A methionine midway along a helix, with a valine one turn before it and an aspartate one turn after, marks this site on an ATP cone domain-containing protein from Eubacteriales. The binder is a 73-residue helical minibinder. All structures and binding outcomes here are computed, and none has been measured.

Target sequence: MKVTKRDGRIQDFDKNKIKVSIMRASDDAKIPLNTSDIENITDSILKEMPEKDVVEVIEIHKVAIKVLKDFGFNKIALLFDEASSLT

Starting binder: SKLPPKEAEKEINELKKRFQELMSKGEPYEDVAIELVKLLAVQGEEVYEKYLPEFNPDEQAEVQKYYGWYHDN

Folding the sequences together gives this model.
Amino acid sequence: MKVTKRDGRIQDFDKNKIKVSIMRASDDAKIPLNTSDIENITDSILKEMPEKDVVEVIEIHKVAIKVLKDFGFNKIALLFDEASSLT
Amino acid sequence: SKLPPKEAEKEINELKKRFQELMSKGEPYEDVAIELVKLLAVQGEEVYEKYLPEFNPDEQAEVQKYYGWYHDN
């Protein structure tokens, strides 16, 4: 699977980038997630990803925000959303 | 937030050792690498620059990738 970035570049999908982004958002929220929490959230994101060869980064971020809210991490989801939209 | 310097040094060296061990054995290292990068980023750029040369080229590539992602958010 490939990802189309906001500037139109296409890159390989790497779930570890999602893990790092969630970890940073949890640090900013002052609600630290352990490795198991991050793994479970990431696995749920992968399961809810659209089944396409190329996915836009915005679609990945929308799924991530929804999954974070489903897990009850609303503040982390808010900060994740703010970070992804400010750039 | 930052740890006191000696506590930070201890934790960084423990994670560094574990990361290097997992990579050398071909075992899953990504979660340890991410944890190491978080610790380095929280301590500041000077600490990151101090430790980066202690890694071999393959290890440096992974650490630099995760460190960049942590700040790219």

Binder helices 2 and 4 face the target helix carrying V20, M23 and D27. Each trial mutates the parent sequence, the best design up to that point.

## Trial 1

Should E30A, D31P, H71Y and D72Y make binding worse than with the parent sequence?

Prediction: Yes, far worse. In the parent, binder E30 rests against target N16, H71 grazes target R24, and D31 and D72 form salt bridges with target K19 and K17. The variant cannot be placed reliably. Losing those bridges or putting proline in helix 2 could be responsible.

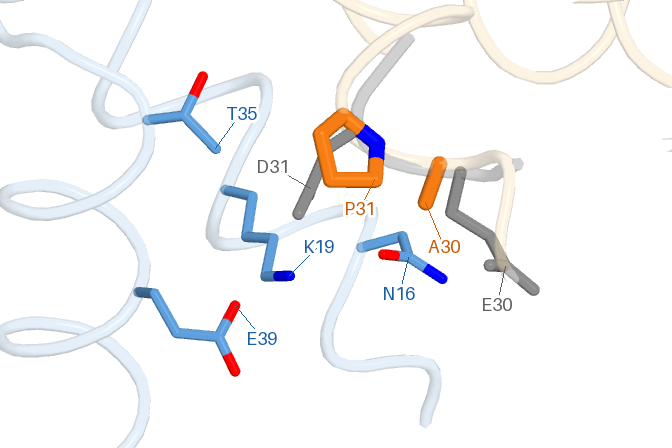
Binder D31P and E30A, overlaid on the parent's pose near target N16, K19, T35 and E39, with old side chains gray, new ones orange and target residues blue. Here and below, any dashes link polar atoms that lie close in one sampled model; only those that persist from model to model count as bonds in the text.

## Trial 2

Is the binder improved by K38R, W69M, Y70I and N73T?

Prediction: It appears not; binding worsens. The parent's K38 pairs with target D27, and its N73 touches target A83. On helix 4, W69 covers target D14, N16, K17 and V20, while Y70 hydrogen-bonds to target R24 and D27. No dependable pose emerges, perhaps because both aromatic rings are gone.

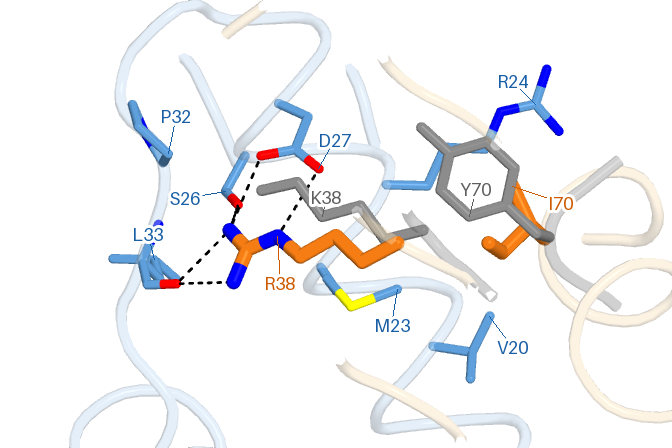
Binder K38R and Y70I near target V20, M23, R24 and D27.

## Trial 3

If the parent sequence acquires E35K and K38V, which way does binding move?

Prediction: Sharply upward, most likely. Binder position 35 previously had no lasting contact, but its lysine now lies against target M23. V38 keeps contact with M23 while giving up the salt bridge to target D27. Binder Y70 also loses its bond to D27, but S1 gains a backbone hydrogen bond there, and Y66 reaches target V20.

Valine and the lysine's hydrocarbon stem may make a better nonpolar surround for the methionine, though their effects cannot be separated. Both mutations are carried forward.

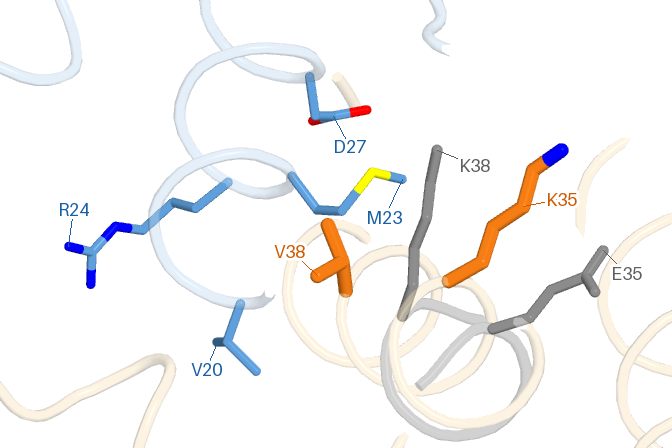
Binder K38V and E35K near target V20, M23, R24 and D27.

## Trial 4

Should a variant with V42T, Y66K, Y70I and D72Y bind less well than its parent?

Prediction: Yes, much less well. Binder V42, Y66, Y70 and D72 meet target D27, V20, R24 and K17, respectively, in the parent. The variant's position is uncertain. Replacing both tyrosines may strip helix 4 of useful packing surface.

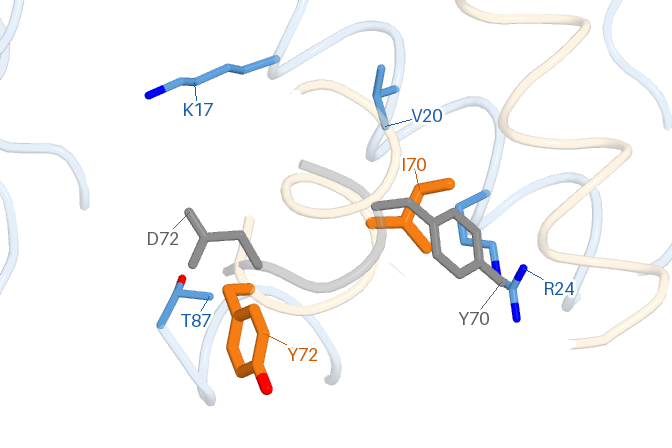
Binder D72Y and Y70I near target K17, V20, R24 and T87.

## Trial 5

Do V37L and W69E improve the binder?

Prediction: Apparently not; binding worsens greatly. Binder V37 has no persistent target contact, whereas W69 spans target D14, N16, K17 and V20. With no trustworthy pose, the cause is an inference: glutamate would cover V20 poorly and bring negative charge near D14. Leucine might also disturb the binder's own packing.

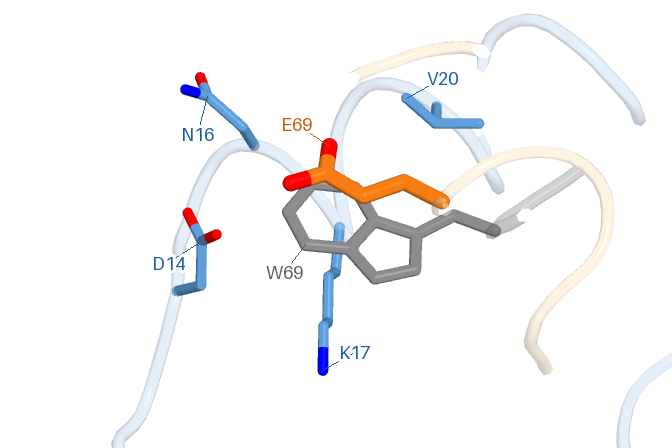
Binder W69E near target D14, N16, K17 and V20.

## Trial 6

Suppose the parent takes on W69V and N73A. Where does binding go?

Prediction: Steeply downward, most likely. Binder V69 still meets target N16, K17 and V20 but falls short of D14. A73 loses the asparagine's contact with target T87 and only brushes other residues. Binder E30 and I34 also leave target N16, and Y66 leaves V20, although D31 gains target T35. Being nonpolar may not suffice at position 69 without tryptophan's breadth.

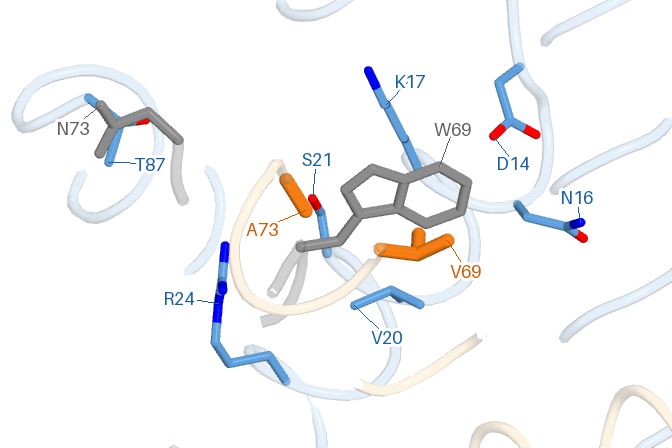
Binder W69V and N73A near target D14, N16, K17, V20, R24 and T87.

## Trial 7

Would D31A and I34L leave the binder weaker than its parent?

Prediction: Yes, considerably weaker. The parent's D31 pairs with target K19, and its I34 nestles among target N16, K19, V20 and M23. The variant has no well-defined pose. Alanine cannot keep the polar link, and leucine branches differently from isoleucine, which may spoil a close fit.

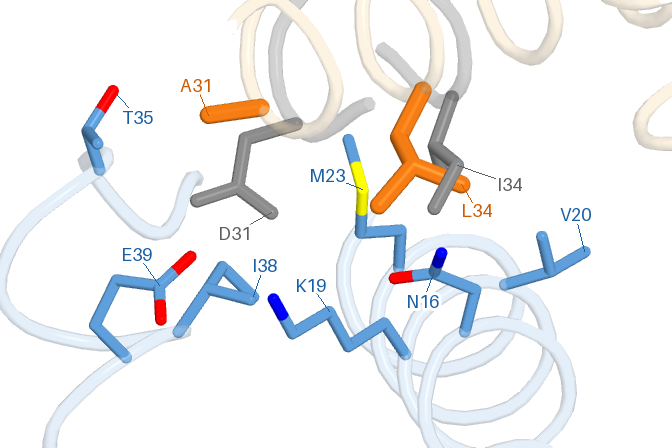
Binder I34L and D31A near target N16, K19, V20, M23 and E39.

## Trial 8

Is the binder better with D31L, V42L, Y66L and D72F?

Prediction: It appears not; binding falls a long way. Binder L31 trades the salt bridge with target K19 for contact with target T35 and I38, and L42 stays against target D27. L66 only skims target V20, and F72 skims target K17 where aspartate formed a salt bridge. The added nonpolar side chains seem not to repay the lost pairing and packing.

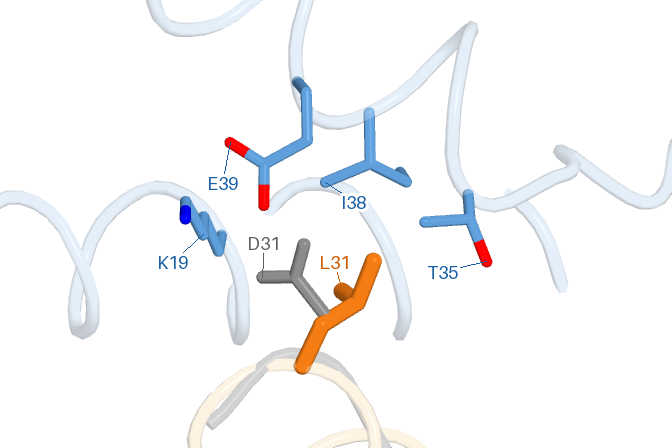
Binder D31L near target K19, T35, I38 and E39.

## Trial 9

With D31N, V42K, Q64K and H71F added, in which direction does binding shift?

Prediction: Upward, most likely. Binder D31 paired with target K19 but sat near the like-charged target E39. Neutral asparagine, which can both donate and accept hydrogen bonds, bonds to both. Binder K42 adds a salt bridge to valine's contact with target D27, despite nearby target K30.

Binder position 64 stays off the interface, and 71 still just grazes target R24. Binder N73 gains a backbone hydrogen bond with target K5, while S1 loses its bond to D27. Better charge matching is a plausible explanation, though no mutation is tested alone. All four are kept.

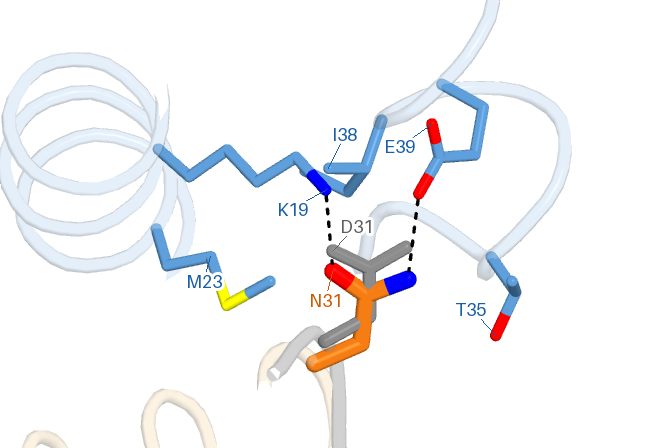
Binder D31N near target K19, M23, T35, I38 and E39.

## Trial 10

Should E30Q, I34E, W69N and N73T weaken binding?

Prediction: Yes, severely. In the parent, binder E30 touches target N16, N73 meets target K5, S84 and T87, and I34 and W69 both cover target V20. No convincing complex is found for the variant. Polar replacements at 34 and 69 probably suit that nonpolar patch badly.

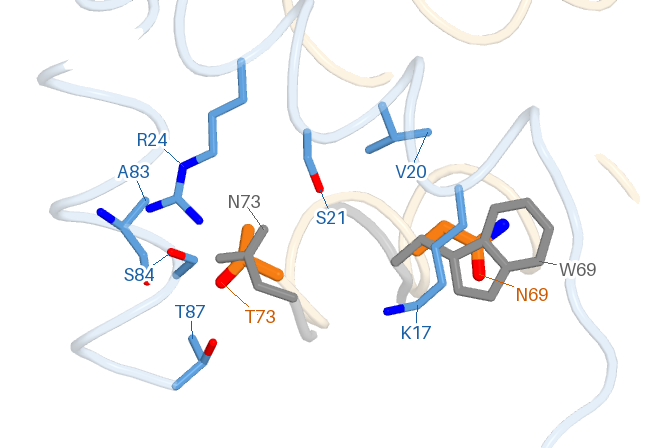
Binder N73T and W69N, overlaid on the parent's pose near target K17, V20, R24, S84 and T87.

## Trial 11

Does the binder benefit from E14R and V63I?

Prediction: It appears so. Neither binder position, in helices 1 and 4 respectively, holds a target contact before or after, so direct contacts do not explain the gain. Elsewhere, binder S1 regains its bond to target D27, and K42 adds a salt bridge with target D28 and no longer sits close to target K30. Binder I34 loses target N16. The effect may be indirect, and both mutations join the parent sequence.

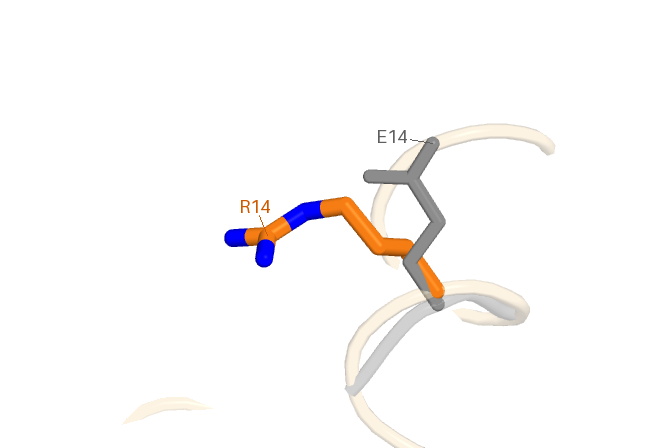
Binder E14R, with no target residue close enough to be drawn.

## Trial 12

If E30I and D72L are introduced, what happens to binding?

Prediction: It most likely drops steeply. The parent's E30 lies against target N16, and its D72, in the terminal loop, now bridges to target K5 and K17. The variant's placement is unresolved. Both mutations remove negative charge beside polar target residues, and either could be at fault.

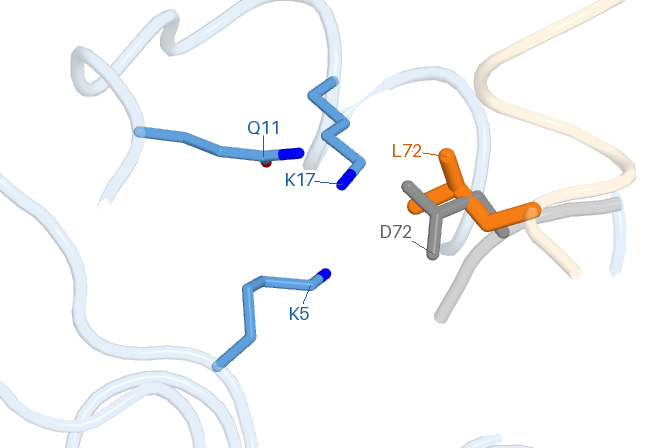
Binder D72L, overlaid on the parent's pose near target K5, Q11 and K17.

## Trial 13

Should the S1N and W69S variant bind worse than the parent sequence?

Prediction: Yes, by a wide margin. Binder position 1 loses its backbone hydrogen bond to target D27. S69 keeps target K17 but loses tryptophan's contacts with D14, N16 and V20, and binder D72 parts from K17. New contacts from binder Y66 to target N16 and Y70 to V20 evidently do not compensate. The missing ring again looks costly.

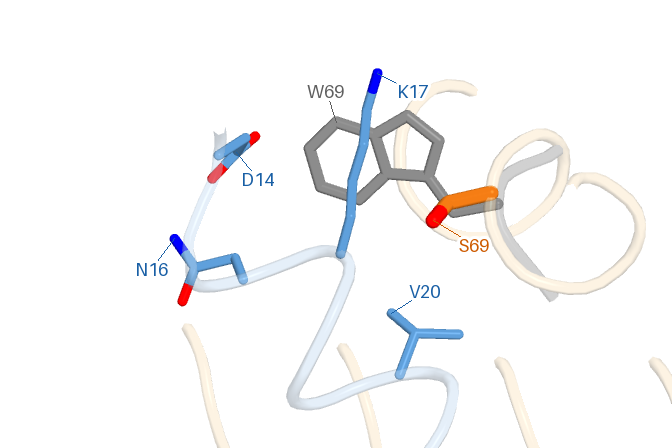
Binder W69S near target D14, N16, K17 and V20.

## Trial 14

Are D72V and N73Q an improvement?

Prediction: It appears not; binding stays about the same. Binder V72 gives up the salt bridges to target K5 and K17. Q73 exchanges hydrogen bonds with target R24 and the A83 backbone for one with S21, and rests against A83, S84 and T87. Binder V38 also reaches target R24. Either the new contacts offset the losses or these exposed bridges contribute little. The parent is retained.

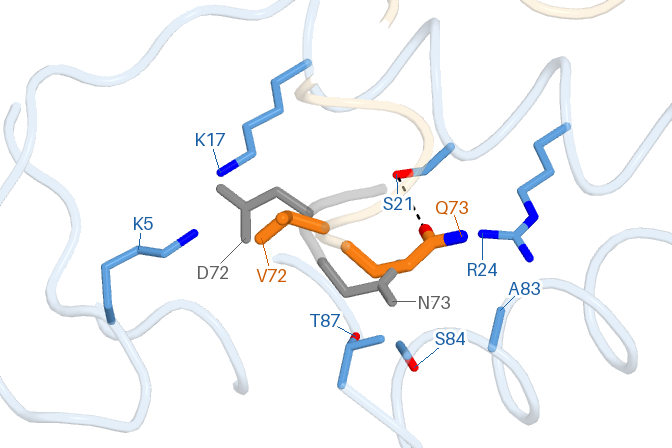
Binder N73Q and D72V near target K5, K17, S21, R24, A83, S84 and T87.

## Trial 15

Imagine the parent gains K42Y and F71M. Which way does binding head?

Prediction: Far downward, most likely. Binder Y42 still touches target D27 but cannot form lysine's salt bridges with D27 and D28. M71 loses phenylalanine's slight contact with target R24. Binder I34 regains target N16, while D72 lies less closely against target K17. The lost charge at 42 seems the likeliest cause.

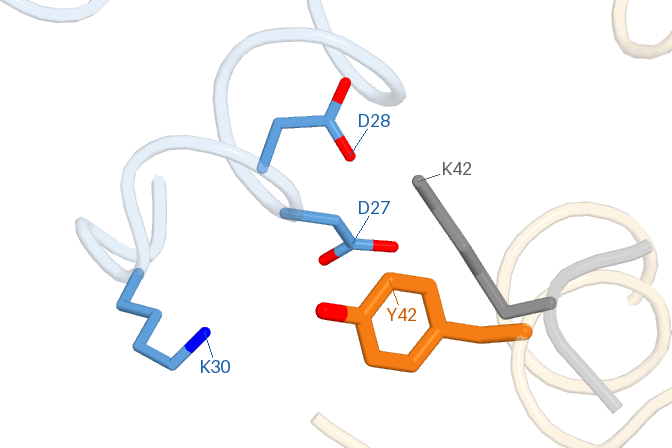
Binder K42Y near target D27, D28 and K30.

## Trial 16

Should K42L and D72H reduce binding relative to the parent?

Prediction: Yes, greatly. Binder L42 likewise touches target D27 without either salt bridge, and H72 has no lasting target contact. Binder I34 regains target N16, but S1 and V38 lose target D27, and N73 loses its bond to target R24. Since D72 was replaceable in trial 14, suspicion again falls on position 42, though histidine may contribute.

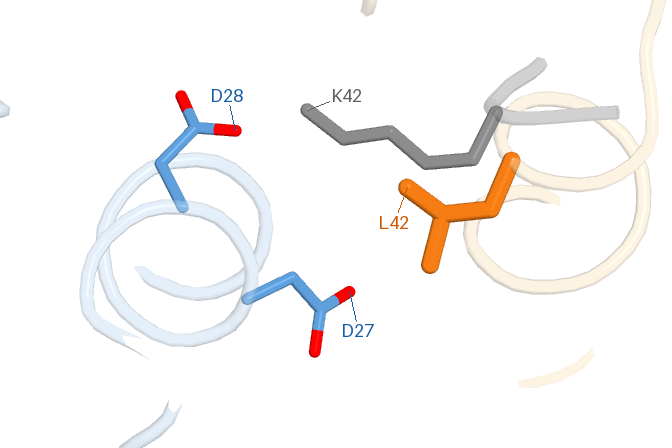
Binder K42L near target D27 and D28.

## What this target wants

The best design comes from trial 11 and carries E14R, D31N, E35K, K38V, V42K, V63I, Q64K and H71F. It is predicted to bind far better than the starting binder, with a confidently modelled interface.

Final binder: SKLPPKEAEKEINRLKKRFQELMSKGEPYENVAIKLVVLLAKQGEEVYEKYLPEFNPDEQAEIKKYYGWYFDN

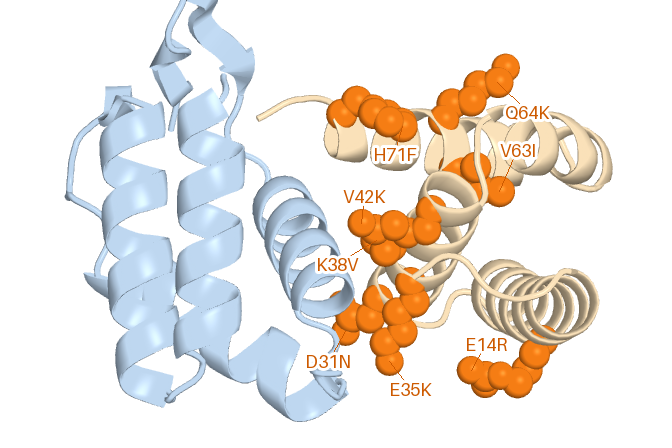
The final complex, with the target pale blue, the binder pale orange and side chains that differ from the start as orange spheres.

The predictions favor nonpolar cover over target V20 and M23, supplied by binder I34 and V38 on helix 2 and the aromatic Y66 and W69 on helix 4, with Y70 alongside at target R24. Around this center, they favor a neutral hydrogen-bonding side chain at binder 31, between target K19 and E39, and a positive one at binder 42, facing target D27 and D28. The binder's tail is more negotiable, since D72V with N73Q is tolerated.

The predictions argue against shrinking W69, replacing I34 or the helix 4 tyrosines, and putting nonpolar residues at binder 30, 31 or 42. Every trial combines mutations, so these preferences are inferred from patterns across variants.